Mutations in a nanobody modelled against a Rhodococcus antitoxin

The starting design is a 126-residue nanobody (VHH) that meets its target, an Antitoxin Xre/MbcA/ParS-like toxin-binding domain-containing protein from Rhodococcus, through all three CDRs and part of the framework. The structures, and every gain, loss or neutral effect described here, are computational estimates rather than measurements.

Target sequence: MLYPNHPDADLRLKALREKVSLIRLPRGLNWEYPAFQFDIAARAVIPIAAYANVDLKAETDPWGALAWWETPIRIAGAQTPLELLARGQLTTRLVDILTAMRRQAM

Starting nanobody: QVQLVESGGGLVQPGGSLRLSCAASGSDFIYNSMGWYRQAPGKQRELVAHIVSSGNTTYADSVKGRFTISRDNAKNTVYLQMNSLKPEDTAVYYCNERDPFKLTGGLYSPDSYTSWGQGTQVTVSS

A model of the two together, with the target as the first chain:
């Protein structure tokens, strides 16, 4: 049971809103969300994935955001952001570097 | 269960061409990225070419301009057209497929969302 008067509630709600940027794709008759974005055991969005998806504009360009997650990175030995996420090696600093590089190439 | 079947490898003279194919089954191919990797004896496996679900491609510097990766979503197949082959292209070539919807609990291992083919030998002999 949640206690609505938790002292950090407004800050947590702001952080959750910033983390709500998710990829979703049409799959059959439904919208489905790529599972790498979620911590299944915690039933929660993975914070670094939500962080990256803001810069990628995942709500308005879900295929472009997915392409970023799947694209090998030369400076990471041809690892993808998905592989870095899976190995616990994707940080906010690395996301900032990689998304800045993407914007410069556009 | 995902199965990847490579074909098209063989022996070819320098300057020749080969086309590799990788047919996927048991997966929802259109959402998945596909890659070709190669491994020569005594060397680490390396990326050759990669194609994301939306069609964008990435190439190793050593093959850029000579190799072309493509996908046919209707046939669940990815191709590698290899032109101007050189002896240093000799290796076992593997395709892989990564599924962004596939997870197993806890930390995600790359192996939990990546499937590999058995490999096909390409030999370029002078």
């Amino acid at each position: 049971m949640l206690y609505p008067n938790h002292p950090d509630a407004d800050l947590r709600l702001k952080a959750l809103r910033e983390k709500v940027s998710l990829i979703r794709l049409p799959r059959g008759l439904n919208w489905e969300y790529p599972a790498f974005q979620f911590d299944i055991a915690a039933r929660a969005v993975i914070p670094i994935a939500a962080y990256a998806n803001v810069d990628l504009k995942a709500e308005t360009d879900p295929w472009g955001a997915l392409a970023w997650w799947e694209t090998p990175i030369r400076i990471a030995g041809a690892q993808t952001p998905l592989e870095l996420l899976a190995r616990g090696q994707l940080t906010t600093r690395l996301v900032d570097i990689l998304t800045a590089m993407r914007r410069q190439a556009m | 269960q995902v199965q990847l079947v490579e074909s098209g490898g063989g022996l070819v003279q320098p300057g020749g061409s080969l086309r590799l194919s990788c047919a996927a089954s048991g997966s929802d191919f259109i959402y998945n990225s596909m890659g070709w990797y190669r491994q020569a004896p005594g060397k680490q496996r390396e990326l050759v070419a990669h194609i994301v679900s939306s069609g964008n491609t990435t190439y190793a510097d050593s093959v850029k301009g000579r190799f072309t990766i493509s996908r046919d979503n209707a046939k669940n197949t990815v191709y590698l057209q290899m032109n101007s082959l050189k002896p240093e292209d000799t290796a076992v070539y593997y395709c892989n497929e990564r599924d962004p919807f596939k997870l197993t609990g806890g930390l995600y291992s790359p192996d939990s969302y990546t499937s590999w083919g058995q490999g096909t030998q390409v030999t370029v002999s002078s």

Numbering is sequential along each chain, not by an antibody scheme, and residues are the nanobody's unless marked as the target's. Y31 of CDR1 and F101 of CDR3 both lie against the target's L25 and R27. S53 of CDR2 hydrogen-bonds to target E70, and the backbone of P100 to that of target A35. Salt bridges join D28, D61 and R98 to the target's R27, R74 and E83, respectively. This design is the initial running best.

1. Status of Y31L/H50S/Y108E: predicted affinity sharply diminished versus the running best. No reliable binding mode emerges. Y31 had rested against target L25, R27 and W63 and hydrogen-bonded to the target's P26 backbone, H50 had covered target P72, and Y108 had only grazed target A86 and R87. Losing the ring at 31 or 50 plausibly costs most.

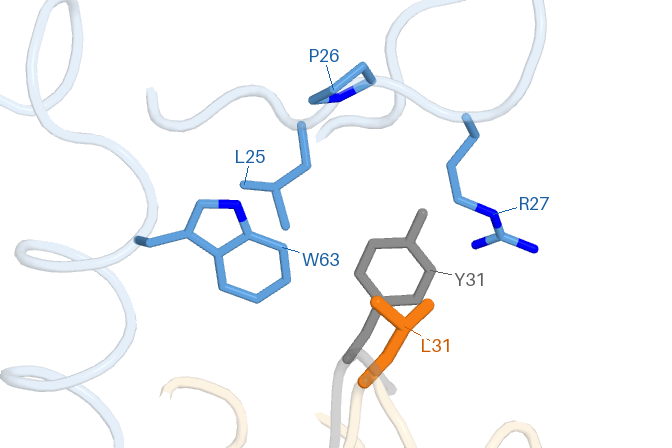
Y31L beside target L25, P26, R27 and W63, with the old side chain gray, the new one orange and target residues blue. Dashes in these pictures mark polar contacts in a single prediction; the text goes by what most predictions agree on, which may be fewer bonds.

2. Model output for P100I/F101Y: severely impaired binding to the target. The complex cannot be placed with confidence. P100 had nestled against target F36 and L66, and F101 against target L25, R27 and E32 to P34. Isoleucine removes proline's backbone constraint and tyrosine adds a hydroxyl to a closely surrounded ring, so either could disrupt this CDR3 segment.

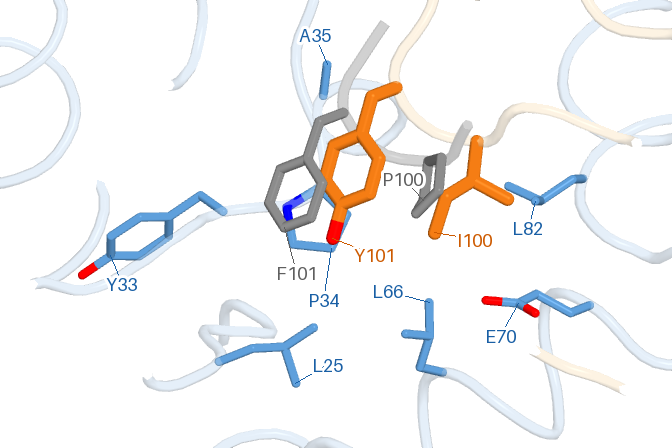
P100I and F101Y with target L25, Y33, P34, A35, L66, E70 and L82.

3. With S33H/S109Y in place, the binder is predicted to fall far short of the running best. Its position on the target becomes uncertain. S33 in CDR1 had sat against target E70, while S109 in CDR3 had brushed target A86. Both serines become rings, which may crowd the interface.

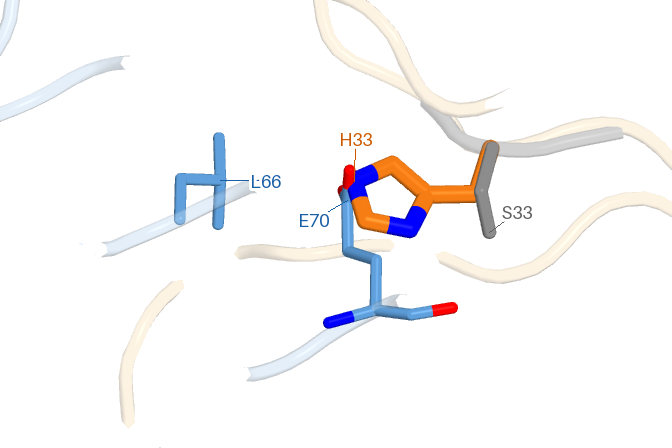
S33H near target L66 and E70, with the variant laid onto the earlier design's pose.

4. S33Q/F101L/S109N greatly weakens predicted binding. No dependable arrangement is found. The serines near target E70 and A86 are again enlarged, and leucine replaces the flat ring that spanned target L25, R27 and E32 to P34. Hydrophobicity alone may be insufficient at 101, though the mutations cannot be separated.

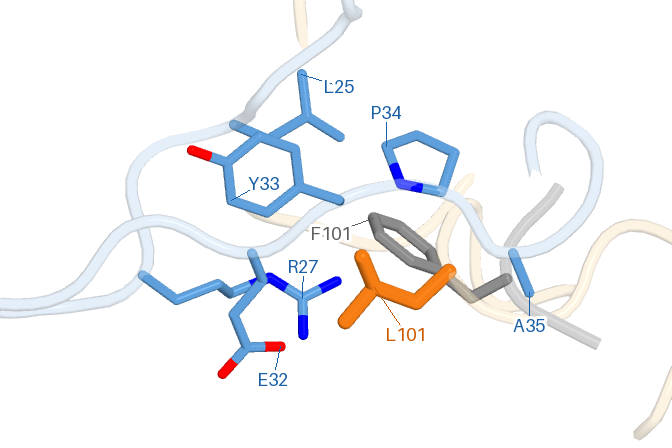
F101L with target L25, R27 and E32 to A35.

5. Status of Y31E/L103F/Y108L: computed affinity far below that of the running best. The docking is unresolved. Glutamate might complement target R27, but offers little to the nonpolar target L25 and W63 that Y31 covered. Enlarging L103 beside target F36 could also hurt, whereas Y108 had little contact to lose.

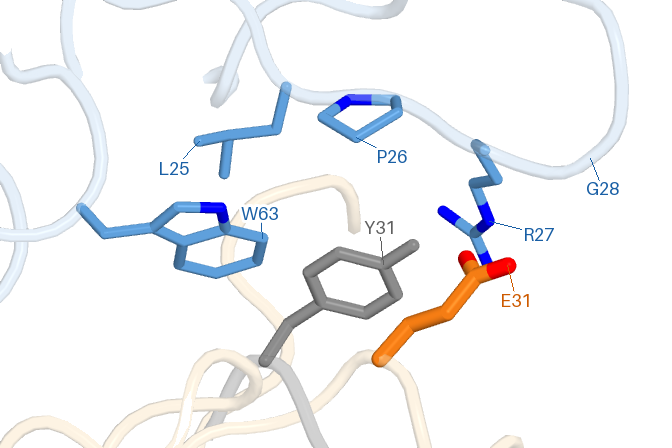
Y31E with target L25 to G28 and W63.

6. Model output for S33R/P110L: impaired binding to the target. R33 still meets target E70, L110 extends proline's contact with target E83 to target L82 and A86, and R98 gains a salt bridge to target E70. However, framework L47 leaves target P72 and A78, suggesting that the larger side chains shift the nanobody at a net cost.

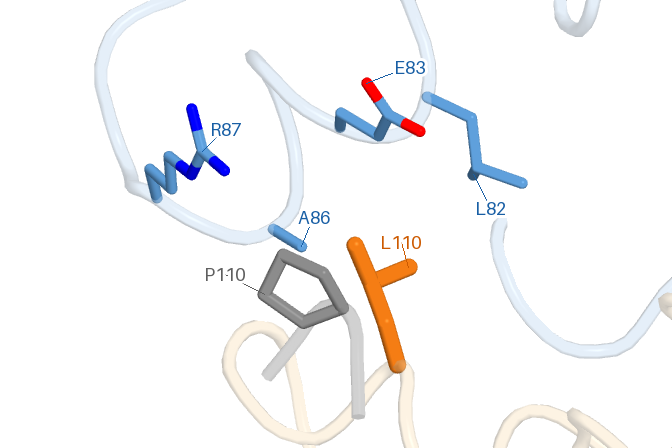
P110L with target L82, E83, A86 and R87.

7. With Y31F/Y108P in place, the binder roughly matches the running best in predicted affinity. The mutations are not kept. F31 preserves the contacts with target L25, R27 and W63 but loses the hydrogen bond to target P26, while P108 only skims target A86. At 31, the ring appears to matter more than the hydroxyl.

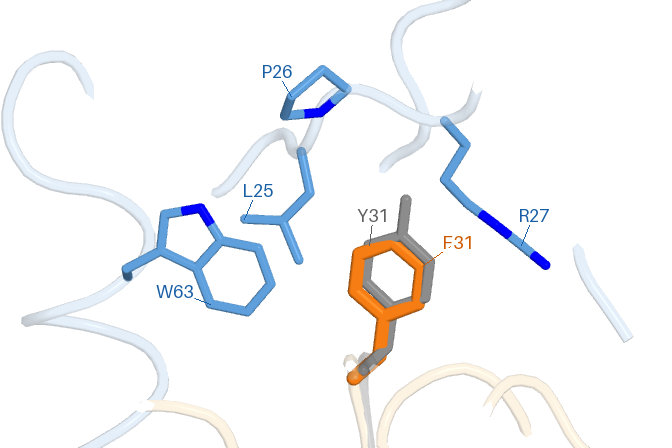
Y31F with target L25, P26, R27 and W63.

8. Y31L/F101A markedly weakens modelled binding. No trustworthy complex results. Both rings that lay against target L25 and R27 are gone, and alanine is presumably too short to replace F101 along target E32 to P34.

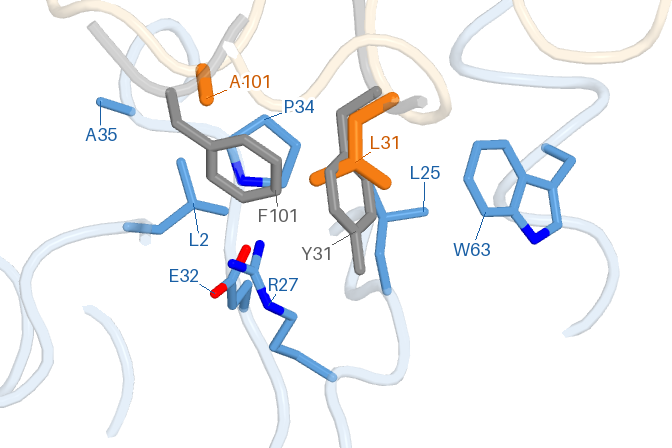
Y31L and F101A with target L2, L25, R27, E32, P34, A35 and W63.

9. Status of Y31V/N32R: predicted affinity much reduced from the running best. The binding mode is undetermined. Valine probably cannot span target L25, R27 and W63 as tyrosine did. N32 had only fringed target E70, and any attraction between arginine and that glutamate fails to rescue the variant.

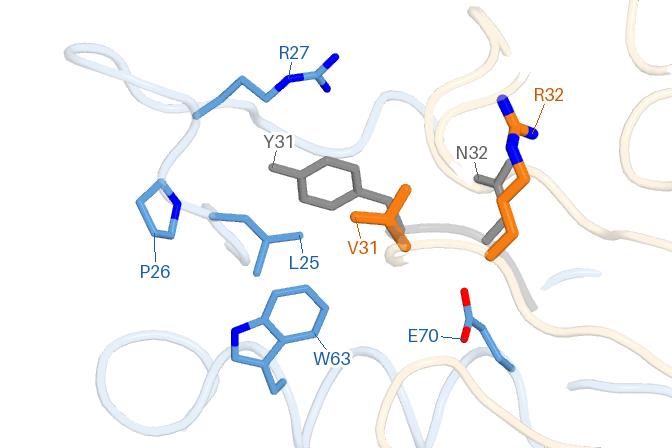
Y31V and N32R with target L25, P26, R27, W63 and E70.

10. Model output for N32A/G105V/Y108A: improved binding to the target. The variant becomes the running best. G105 had no stable contact, whereas V105 reaches the hydrophobic target residues F36, I46 and L85, and L103 gains target A86. A32 remains marginal to target E70, and A108 gives up tyrosine's faint contacts. The new nonpolar packing is a likely contributor, though valine is not tested alone.

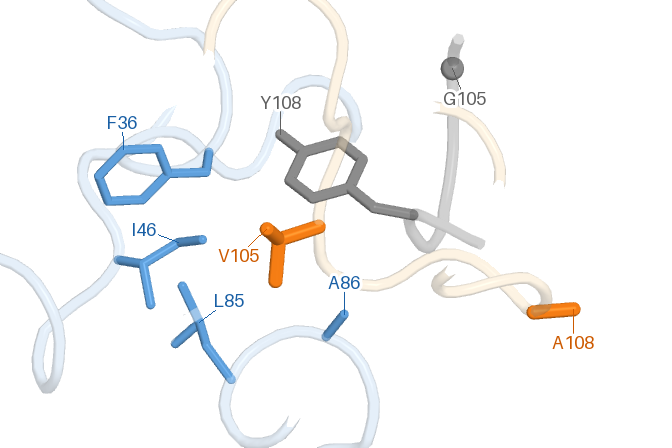
G105V and Y108A with target F36, I46, L85 and A86, the old binder laid onto the new pose.

11. With L107S/Y113F in place, the binder is expected to outperform the running best. Both CDR3 mutations are carried forward. In the preceding design Y113 only grazed target T80 and L82; F113 settles against target L82 and E83, and R98 packs closer to target E83. Shedding the hydroxyl may let the ring seat better. Neither residue at 107 holds a contact, so any contribution there is probably indirect.

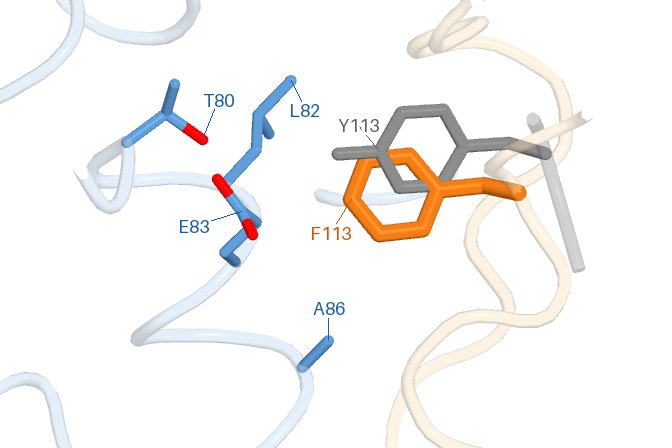
Y113F with target T80, L82, E83 and A86.

12. I30R/F113Y weakens predicted binding. The variant is dropped. I30 in CDR1 had lightly touched target W63, whereas R30 brings a positive charge near target R27. The restored Y113 only skirts target T80, L82 and E83. Charge repulsion and looser packing could both contribute.

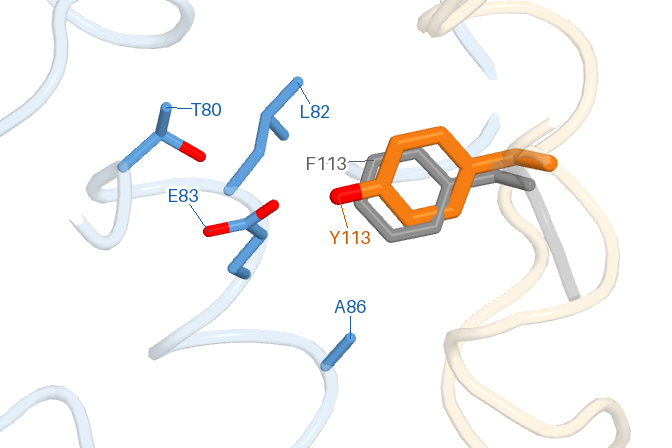
F113Y with target T80, L82, E83 and A86.

13. Status of V105I/F113L: modelled affinity diminished versus the running best. I105 keeps valine's contacts with target F36, I46 and L85 and adds target A86. L113 retains target E83 but exchanges target L82 for A86. Losing the ring against target L82 may be the cost, although isoleucine could also fit less well.

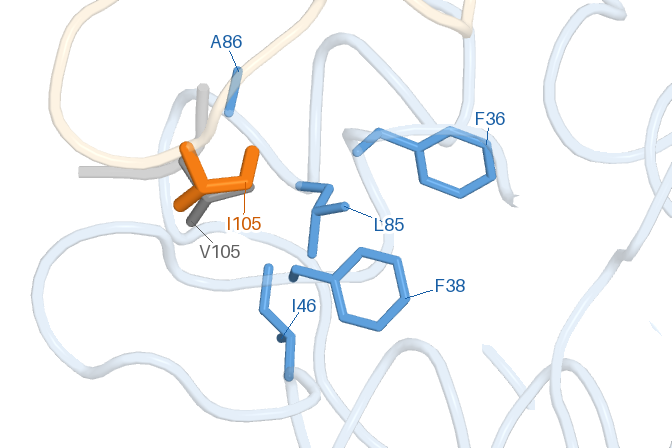
V105I with target F36, F38, I46, L85 and A86.

14. Model output for Y31F/L103I: strongly impaired binding to the target. F31 again keeps its packing without the hydrogen bond to target P26. I103 holds target L82 but loses leucine's contacts with target F36 and A86, and F101 parts from target R27. Since Y31F was tolerated in variant 7, albeit in another background, suspicion falls on isoleucine, whose branch next to the backbone may distort CDR3.

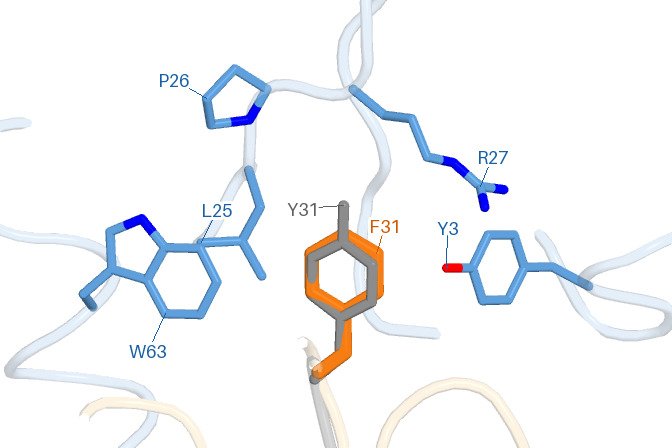
Y31F with target Y3, L25, P26, R27 and W63.

15. With Y31N/P100T in place, the binder is predicted to underperform the running best by a wide margin. N31 trades the ring's contacts for a hydrogen bond to target R27. T100 leaves target A35, F36 and L66 for target L82 and E70, hydrogen-bonding to the latter. H50 and R98 gain hydrogen bonds to the target backbone, but D28 loses its salt bridge, and V52 and T58 lose target T71 and P72. The new polar contacts apparently cannot replace the original fit.

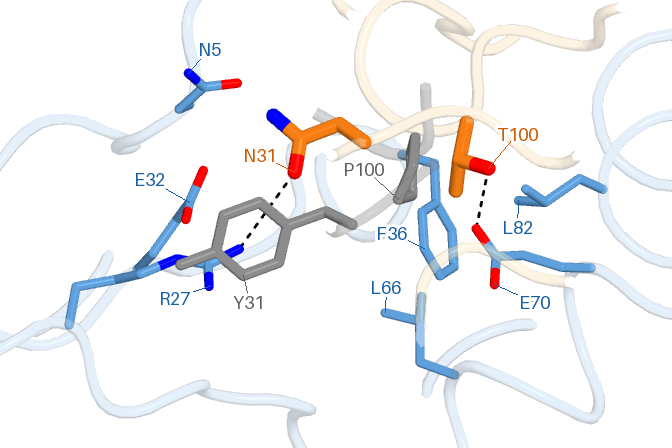
Y31N and P100T with target N5, R27, E32, F36, L66, E70 and L82.

16. A32N/L103G improves predicted binding. The variant becomes the running best. The restored N32 stays peripheral to target E70. G103 surrenders leucine's contacts with target F36, L82 and A86, only brushing target A35 and I40, and V105 leaves target F36 and L85. In exchange, P100 and K102 form backbone hydrogen bonds with target F36, and T104 meets target A86. Glycine's small size and flexibility plausibly let CDR3 lie along the target backbone.

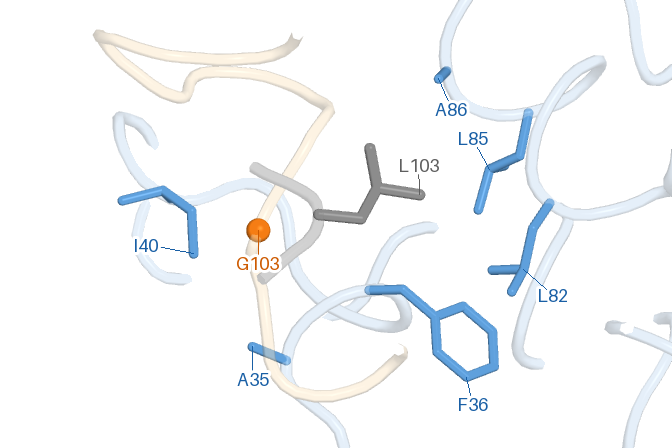
L103G with target A35, F36, I40, L82, L85 and A86.

17. Status of D28S/S54V: predicted affinity essentially retained from the running best. The variant is not adopted. S28 loses the salt bridge to target R27, while V54 in CDR2 rests against target W63, which serine had scarcely reached. The effects may cancel, or both may be small.

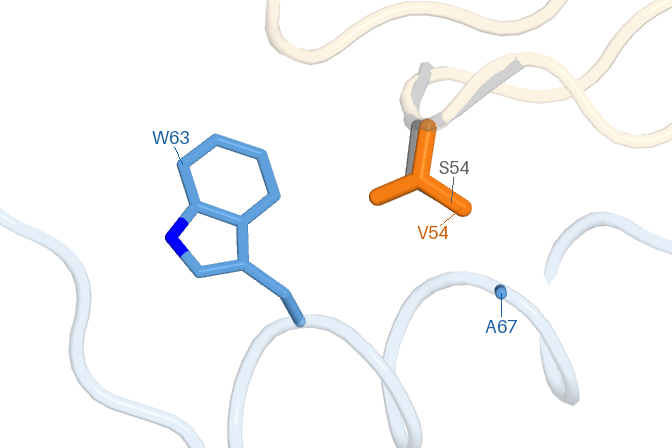
S54V with target W63 and A67.

18. Model output for S53L/R98S/P100F: heavily impaired binding to the target. No credible complex is obtained. Leucine lacks the hydroxyl with which S53 bonded to target E70, serine cannot form R98's salt bridge to target E83, and phenylalanine replaces the compact proline against target F36 and L66. Any of these could account for the loss.

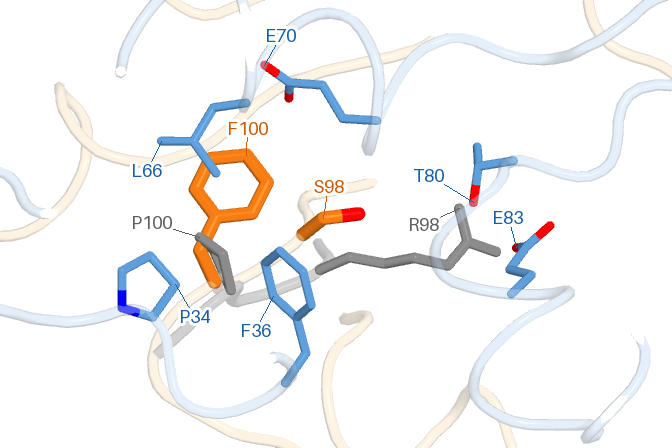
R98S and P100F with target P34, F36, L66, E70, T80 and E83.

The overall best is variant 16, predicted to bind far better than the starting design and modelled with a confident interface. It accumulates variants 10, 11 and 16, and because position 32 reverts, its net mutations all lie in CDR3: L103G/G105V/L107S/Y108A/Y113F.

Final nanobody: QVQLVESGGGLVQPGGSLRLSCAASGSDFIYNSMGWYRQAPGKQRELVAHIVSSGNTTYADSVKGRFTISRDNAKNTVYLQMNSLKPEDTAVYYCNERDPFKGTVGSASPDSFTSWGQGTQVTVSS

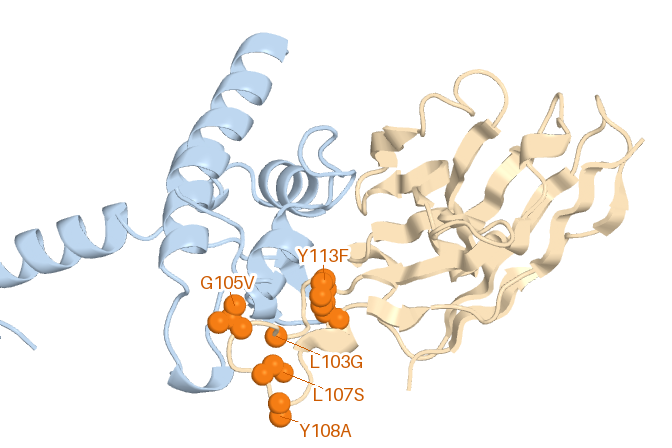
The final complex, with the target pale blue, the binder pale orange and side chains that differ from the start as orange spheres.

Although mutations were always tested in combination, the predictions favor a consistent pattern. Aromatic rings belong at the target's L25 and R27, with tyrosine preferred at 31 and phenylalanine at 101. Proline suits 100, against target F36 and L66. Glycine at 103 accompanies a CDR3 path in which the backbones of P100, K102, V105 and G106 hydrogen-bond to target A35, F36, I40 and A41. Valine suits 105, finally beside target D39 and I46, and phenylalanine suits 113, against target L82, E83 and A86. The favored designs also keep serines at 33 and 53 by target E70, H50 over target P72, and R98 paired with target E83.

The predictions argue against variants with nonaromatic residues at 31 or 101, replacements for P100, bulk at 33, isoleucine or phenylalanine at 103, or a positive charge at 30 near target R27. Positions 107 and 108 appear to need no large side chain, and added side-chain contacts are a poor trade when they displace existing packing.